# Varying a nanobody against a bacterial HPr protein

The target was a bacterial HPr family phosphocarrier protein: MSKAALSHKKAKIPVVEKELWVENRLGLHARPAAQITMLARRFEGELVLEKDGTRANAKDLLSLLALDCPQGTRLVLRSTGPQAQEAAAALFSLFASKFGEK

The starting nanobody, numbered sequentially along its chain, was: EVQLVESGGGLVQPGRSLTLSCAASGFTSDKDIMGWYRQAPGKQRELVAAIIREYGSYIDSVRGRFTISRDNAKNSIYLQMNSLRPEDTALYYCARLYTDVYGEYEKTYWGQGTQVTVSS

Here is the predicted structure of the unmutated complex.
């Protein structure tokens, strides 16, 4: 906890952690990365996807593409902020639908 | 058939600016992902900036210095490059990252490239 947080006394910011799986045949290529980015940008707070210790901002298309996530990749989503649960649920549904791909 | 033509490269001093342009001939959509790759001598081509609709995205080394934009009426994208550094020296390629609606087919369309050289 930072010195600034102590001097300002705020309620703790919600944090949600959720496993996601890349299940579509082509993996996390440009189209799914764009869908993730556009969806993530609708929510306040941080949305971070992590693959094997490498983190990417879900609101940033190039960071997502750099993760290099073929079919079968396991990711951990960390969602922070007042919309953390709502954002995590939305991203989970998008992954579960395989981005509308096979 | 889509063709991409880059322009705006040149030799500039460090700290100066350049604007790259890419005109697309053929059909494109603001739903297409378009971007700028660069390739320095002896290195792999890397994606440095991309745009979908109005949202730009950048690698860390250019964030805050480069701005990608799109003009749908002119069927063009641009890369405004400010505070140029010698390490930005590369051949810059415009690209269109096409994927069909079902994600079963994807193809990258490339331009021929425009050289940017940053040197004192």
């Amino acid at each position: 906890m930072s010195k600034a947080a102590l001097s300002h006394k705020k309620a703790k910011i919600p944090v949600v952690e959720k496993e996601l799986w890349v299940e579509n045949r082509l993996g996390l290529h440009a189209r799914p990365a764009a869908q993730i980015t556009m969806l993530a940008r609708r929510f306040e707070g941080e949305l971070v996807l992590e693959k094997d210790g490498t983190r990417a901002n879900a609101k940033d298309l190039l960071s997502l593409l750099a993760l290099d996530c073929p079919q079968g990749t396991r990711l951990v989503l960390r969602s922070t902020g007042p919309q953390a649960q709502e954002a995590a649920a939305a991203l989970f549904s998008l992954f579960a639908s395989k981005f509308g791909e096979k | 058939e889509v063709q991409l033509v880059e322009s705006g490269g040149g030799l500039v001093q460090p700290g100066r600016s350049l604007t790259l342009s890419c005109a697309a001939s053929g059909f494109t959509s603001d739903k297409d992902i378009m971007g700028w790759y660069r390739q320095a001598p002896g290195k792999q081509r890397e994606l440095v900036a991309a745009i979908i609709r109005e949202y730009g995205s950048y690698i860390d080394s250019v964030r805050g210095r480069f701005t990608i934009s799109r003009d749908n009426a002119k069927n063009s994208i641009y890369l405004q490059m400010n505070s140029l550094r010698p390490e930005d020296t590369a051949l810059y390629y415009c690209a269109r990252l096409y994927t069909d609606v079902y994600g079963e087919y994807e193809k990258t369309y490339w331009g021929q490239g425009t050289q940017v050289t940053v040197s004192s």

All structures and outcomes here were computed rather than measured, with each variant judged by how a structure prediction model scored its interface.

## Trial 1

The nanobody received three changes: serine 57 to valine, aspartate 100 to glutamine and glutamate 106 to histidine. Ser57, in the CDR2 loop, had hydrogen-bonded to target Asp60 and the backbone of target Leu61 and Leu62. In CDR3, Asp100 had grazed target Arg31, and Glu106 had rested against target His29.

The variant ranked far lower than the start, which remained the current lead. The model could not place it reliably. Losing the serine hydroxyl may have mattered, but the three effects were inseparable.

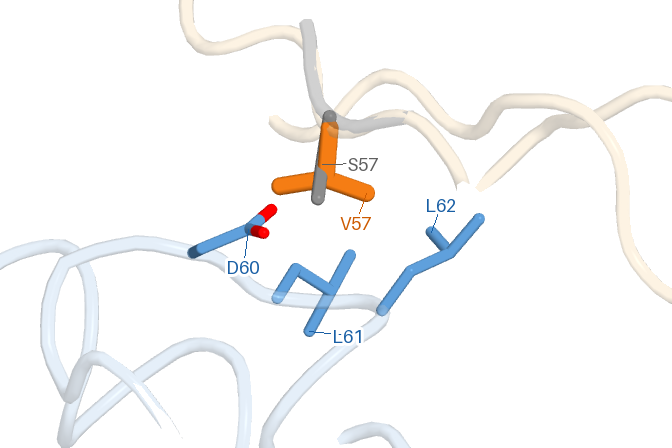
Serine 57 to valine, overlaid on the earlier pose, with the old side chain gray, the new one orange and target Asp60, Leu61 and Leu62 blue. The close-ups each come from a single predicted structure, whose polar contacts are dashed; only those that persist from model to model count as bonds in the text.

## Trial 2

Glycine 56 to aspartate altered a CDR2 residue that had only brushed target Arg41. The change was predicted to weaken binding. No dependable pose emerged, despite the opposite charge nearby; perhaps the loop needed glycine's unusual backbone freedom.

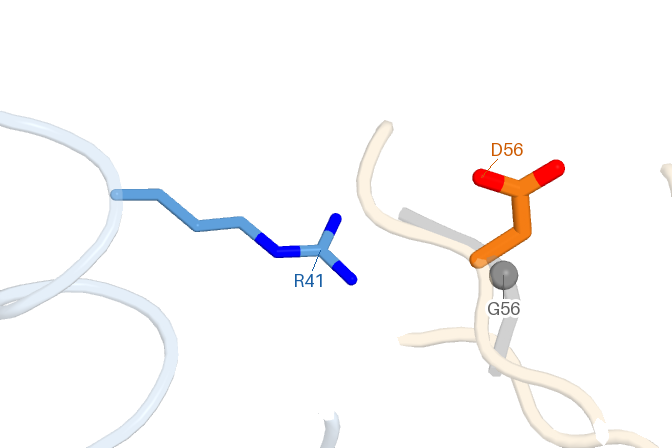
Glycine 56 to aspartate, beside target Arg41.

## Trial 3

Next came tyrosine 58 to tryptophan, where CDR2 had lightly touched target Asp60 and Leu62. This variant was far inferior by the score. Its placement was uncertain, though the larger ring may have crowded the region around binder Ser57.

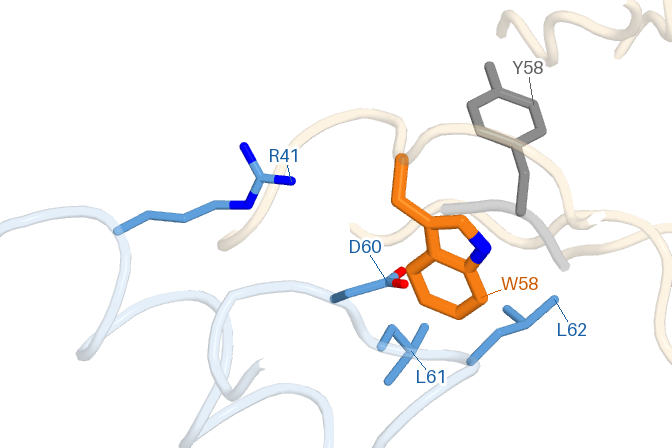
Tyrosine 58 to tryptophan, overlaid on the earlier pose with target Arg41, Asp60, Leu61 and Leu62.

## Trial 4

This trial combined isoleucine 33 to leucine, glycine 56 to glutamine and threonine 99 to tyrosine. Ile33, in CDR1, had packed against the target's helical residues Ala30, Ala34 and Leu61. Gly56 had skimmed target Arg41, while Thr99, in CDR3, had lain against target His29 and Arg31.

By the model, the variant was much less likely to bind. Without a trustworthy pose, no contact explained the drop.

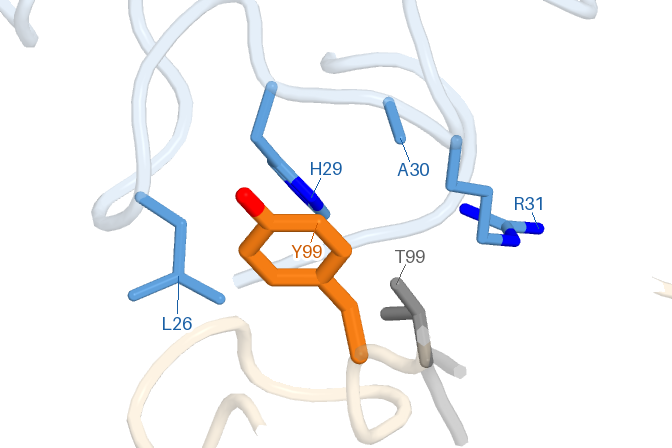
Threonine 99 to tyrosine, overlaid on the earlier pose with target Leu26, His29, Ala30 and Arg31.

## Trial 5

The changes were tyrosine 55 to glutamate, isoleucine 59 to tryptophan and valine 101 to glycine. In CDR2, Tyr55 had leaned on target Arg41 and Ile59 had grazed target Leu62. Val101, in CDR3, had just reached target Arg31 and Gly100.

Together they were predicted to be highly damaging, and the binding geometry was unresolved. Aromatic rings can stack against arginine, so losing Tyr55 was one possible cause.

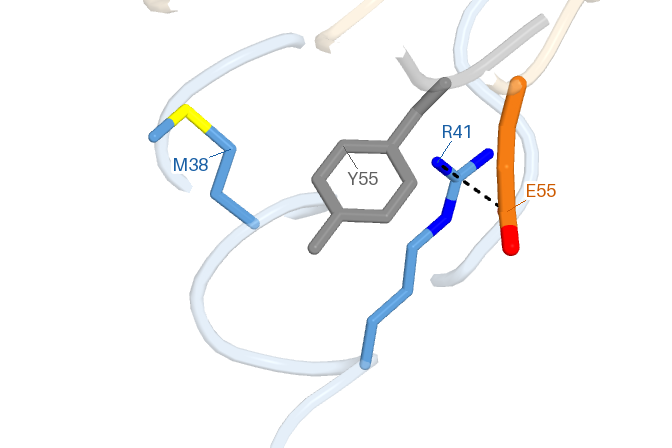
Tyrosine 55 to glutamate, near target Met38 and Arg41.

## Trial 6

CDR2 took three changes: alanine 50 to tryptophan, isoleucine 52 to valine and tyrosine 55 to glutamine. Ala50 had made slight contact with target Leu61 and Leu62, Ile52 had sat against target Ala34 and Met38, and Tyr55 against target Arg41.

The combination ranked far lower and had no convincing pose. Tryptophan may not have fitted in an alanine's space, although this trial did not isolate it.

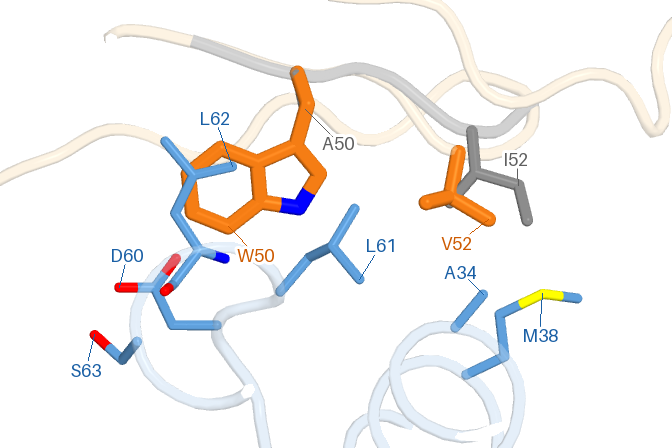
Alanine 50 to tryptophan and isoleucine 52 to valine, overlaid on the earlier pose near target Ala34, Met38, Leu61 and Leu62.

## Trial 7

Serine 57 to threonine revisited the binder residue that hydrogen-bonded to target Asp60 and nestled against target Leu61 and Leu62, bonding to their backbone. Binding was predicted to weaken sharply. The model found no reliable arrangement. Since threonine keeps a hydroxyl, its extra methyl group was the likely problem, and the valine of trial 1 was similarly branched.

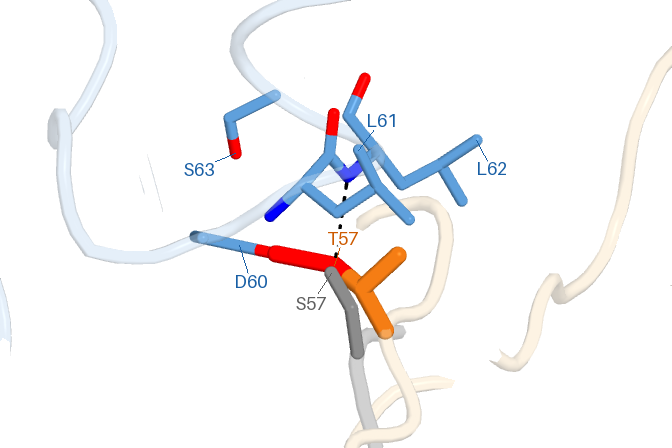
Serine 57 to threonine, with target Asp60, Leu61, Leu62 and Ser63.

## Trial 8

Glutamate 106 to histidine was now tried alone, where CDR3 met target His29 in a loop. The result was far inferior by the score, with an uncertain pose. A carboxylate, which readily accepts hydrogen bonds, probably suited that histidine better than a second imidazole ring did.

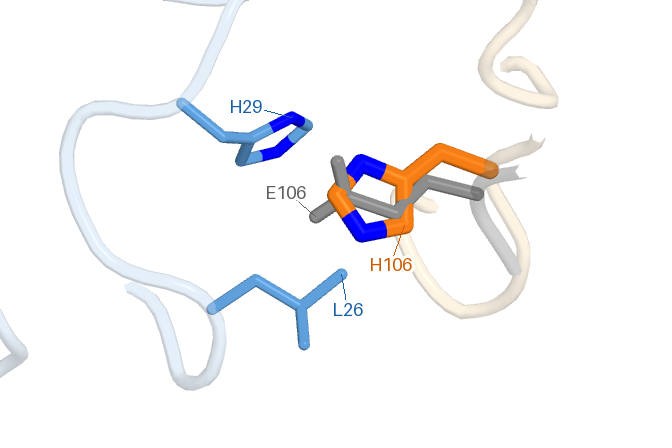
Glutamate 106 to histidine, beside target Leu26 and His29.

## Trial 9

Glycine 56 to glutamine was also tested singly, at the binder position skirting target Arg41. It ranked lower and could not be positioned with confidence. Both a charged and a neutral replacement had now fared poorly, suggesting that the loop favored having no side chain there.

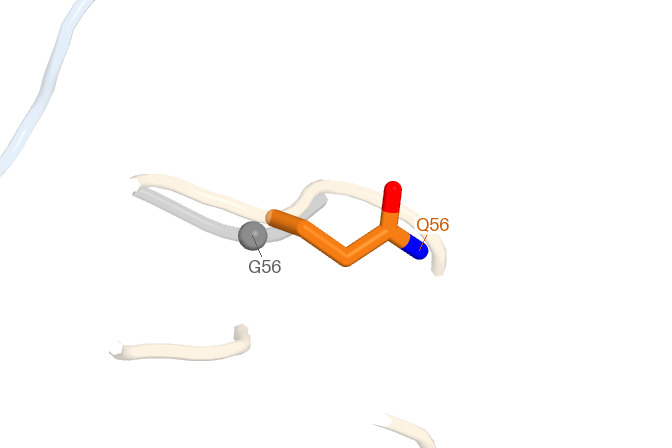
Glycine 56 to glutamine, with no target residue near enough to draw.

## Trial 10

Valine 101 to proline replaced a CDR3 residue in glancing contact with target Arg31 and Gly100. The change was predicted to be advantageous, and this variant became the current lead.

Pro101 made no consistent target contact, so contacts did not explain the gain. Proline restricts backbone rotation and may have steadied a useful loop shape.

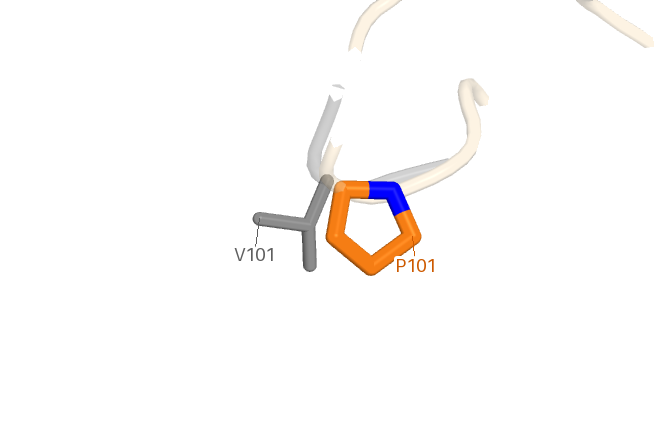
Valine 101 to proline, with no target residue within drawing distance.

## Trial 11

Glutamate 104 to tryptophan changed the CDR3 residue that lay against target Lys102 and formed a salt bridge with it. The model rated this variant much less likely to bind than the current lead. It gave no dependable pose, plausibly because a bulky, neutral ring could not replace the charge pairing.

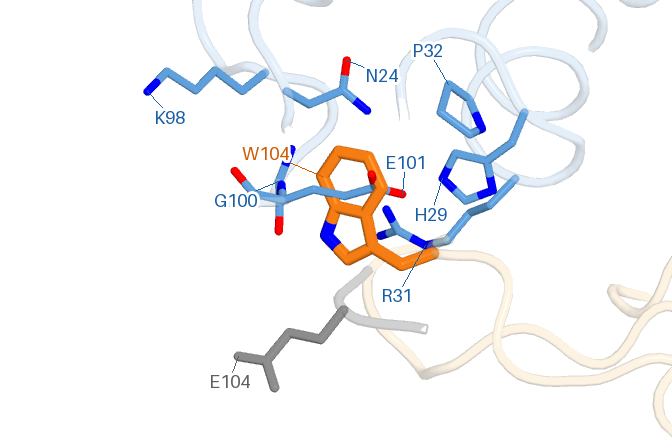
Glutamate 104 to tryptophan, overlaid on the earlier pose with target residues including His29, Arg31, Gly100 and Glu101.

## Trial 12

Three CDR3 changes came together: threonine 99 to arginine, proline 101 to lysine and tyrosine 102 to asparagine. Thr99 had packed against target His29 and Arg31, Pro101 had lacked a regular partner, and Tyr102 had brushed target Glu101 and Lys102.

The set was predicted to be severely damaging, leaving the pose in doubt. Added positive charge near target Arg31, or loss of the proline, could have contributed.

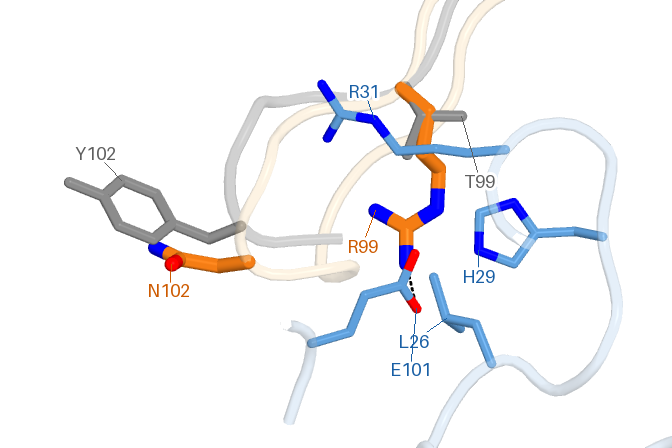
Threonine 99 to arginine and tyrosine 102 to asparagine, with target Leu26, His29, Arg31 and Glu101.

## Trial 13

This variant carried arginine 53 to tyrosine, proline 101 to alanine and tyrosine 105 to valine. Arg53, in CDR2, had rested on target Met38. In CDR3, Pro101 had held no lasting contact and Tyr105 had grazed target Leu26.

It ranked far lower, and its placement was unclear. The proline had again been removed, but either accompanying change could have been responsible.

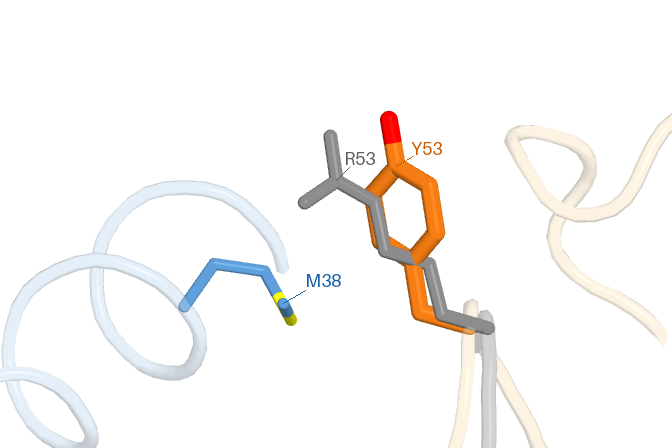
Arginine 53 to tyrosine, overlaid on the earlier pose beside target Met38.

## Trial 14

Arginine 53 to alanine shortened the binder side chain lying against target Met38. The change was predicted to be tolerated, ranking about level with the current lead, and was not kept. Ala53 scarcely reached that methionine, which suggested that the arginine's packing had offered little net benefit.

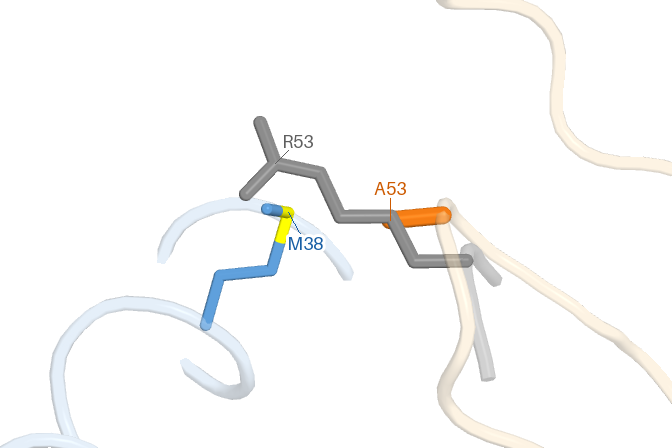
Arginine 53 to alanine, next to target Met38.

## Trial 15

Glycine 103 to tyrosine placed a ring where CDR3 had lightly touched target Leu26 and Glu101. The variant was inferior by the score. Tyr103 found no stable partner, and binder Glu104 lost its salt bridge to target Lys102. Replacing glycine may have reshaped the loop and displaced its neighbor.

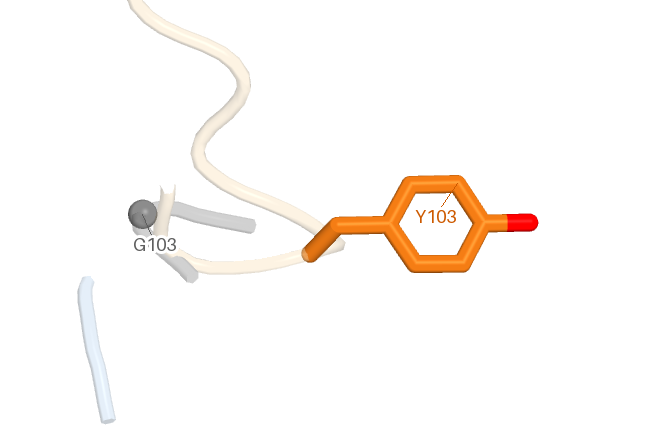
Glycine 103 to tyrosine, with the earlier binder overlaid on the new pose and no target residue close enough to draw.

## Trial 16

Isoleucine 33 to valine removed one carbon from the CDR1 side chain facing target Ala30, Ala34 and Leu61. This was predicted to strengthen binding, and Val33 joined Pro101 in the current lead.

Valine still packed against target Ala30 and Leu61, but no longer against Ala34. A smaller hydrophobic group may have let the surrounding surfaces settle together more comfortably.

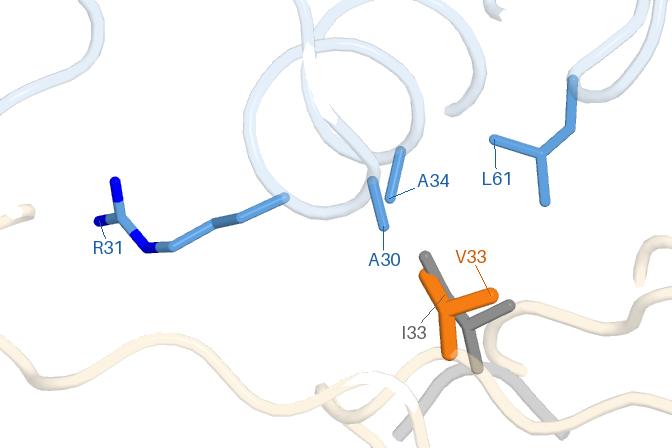
Isoleucine 33 to valine, among target Ala30, Arg31, Ala34 and Leu61.

## Trial 17

Arginine 53 to alanine was combined with threonine 99 to serine and tyrosine 105 to tryptophan. In the current lead, Arg53 had lain on target Met38 and Tyr105 had skimmed target Leu26. Thr99 had packed against target His29 and Arg31, hydrogen-bonding to the histidine.

The variant ranked higher, and all three changes entered the current lead. Ala53 had no persistent contact, Ser99 only brushed target His29 and Arg31, and Trp105 still skimmed target Leu26. However, binder Glu106 gained a hydrogen bond to target His29. The smaller serine may have made room for that pairing, but no single change could be credited.

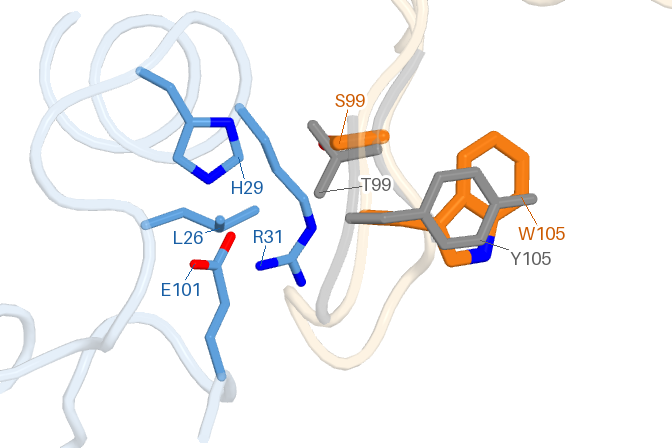
Threonine 99 to serine and tyrosine 105 to tryptophan, with target Leu26, His29, Arg31 and Glu101.

## Trial 18

Glycine 103 to serine added a small side chain at the CDR3 position bordering target Leu26 and Glu101. The change was predicted to weaken binding greatly.

Ser103 had no regular target contact. Target Lys102 lost both its backbone hydrogen bond with binder Tyr102 and its salt bridge with binder Glu104, while binder Glu106 lost its hydrogen bond to target His29. With small and large replacements both disfavored, the loop probably relied on backbone angles that glycine adopts most easily.

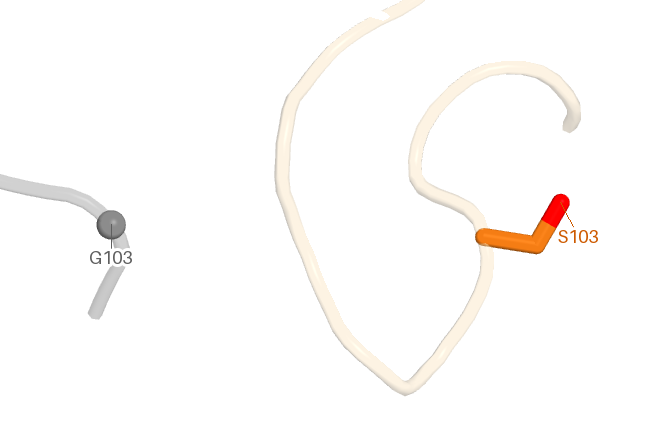
Glycine 103 to serine, with the earlier binder overlaid on the new pose and no target residue near enough to show.

## Trial 19

The changes were isoleucine 52 to valine, tyrosine 58 to glutamine and tyrosine 102 to arginine. Binder Ile52 had packed against target Ala34, Thr37, Met38 and Leu61, and Tyr58 had grazed target Asp60 and Leu62. Binder Tyr102 had shared a backbone-to-backbone hydrogen bond with target Lys102.

The variant was about equal by the score and was not carried forward. Val52 kept the same partners, and Gln58 grazed only target Leu62. Arg102 preserved the backbone bond but brought positive charge near target Lys102. Binder Lys31 and Tyr55 gained packing against target Met38, with Tyr55 also reaching target Thr37, while binder Ser57 stopped packing against target Leu61. Gains and losses may have cancelled.

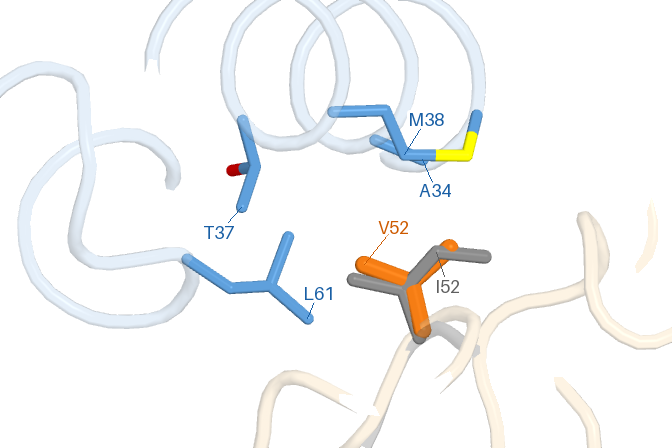
Isoleucine 52 to valine, with target Ala34, Thr37, Met38 and Leu61.

## What the predictions favored

The best design came from trial 17 and carried Val33, Ala53, Ser99, Pro101 and Trp105. It ranked far higher than the start, and its predicted interface was moderately confident.

Its sequence was: EVQLVESGGGLVQPGRSLTLSCAASGFTSDKDVMGWYRQAPGKQRELVAAIIAEYGSYIDSVRGRFTISRDNAKNSIYLQMNSLRPEDTALYYCARLYSDPYGEWEKTYWGQGTQVTVSS

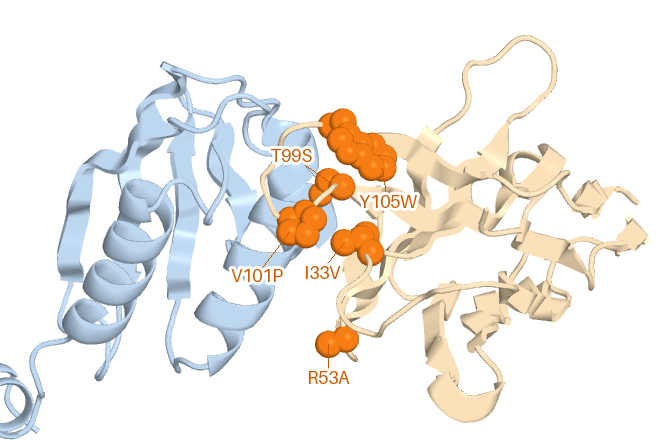
The whole final complex, with the target pale blue, the binder pale orange and side chains differing from the start as orange spheres.

Against the target's helices, the predictions favored modestly sized hydrophobic side chains. Binder Val33, Leu47, Ala50, Ile52 and Leu97 covered a patch including target Ala30, Ala34, Met38, Leu61 and Leu62, while the aromatic Tyr55 met target Arg41. Target Asp60 paired with the small hydroxyl side chain of binder Ser57 and the positive charge of framework Arg63.

Against the target's loops, the model preferred acidic binder residues: Glu104 for target Lys102 and Glu106 for target His29. The binder's backbone also took part, with Pro101 hydrogen-bonding to target Arg31 in the final design and Tyr102 to target Lys102.

The predictions favored keeping proline at binder position 101 and glycine at 56 and 103, probably for loop shape. They argued against branching at 57, tryptophan at 58 and giving up the glutamate at 104 or 106.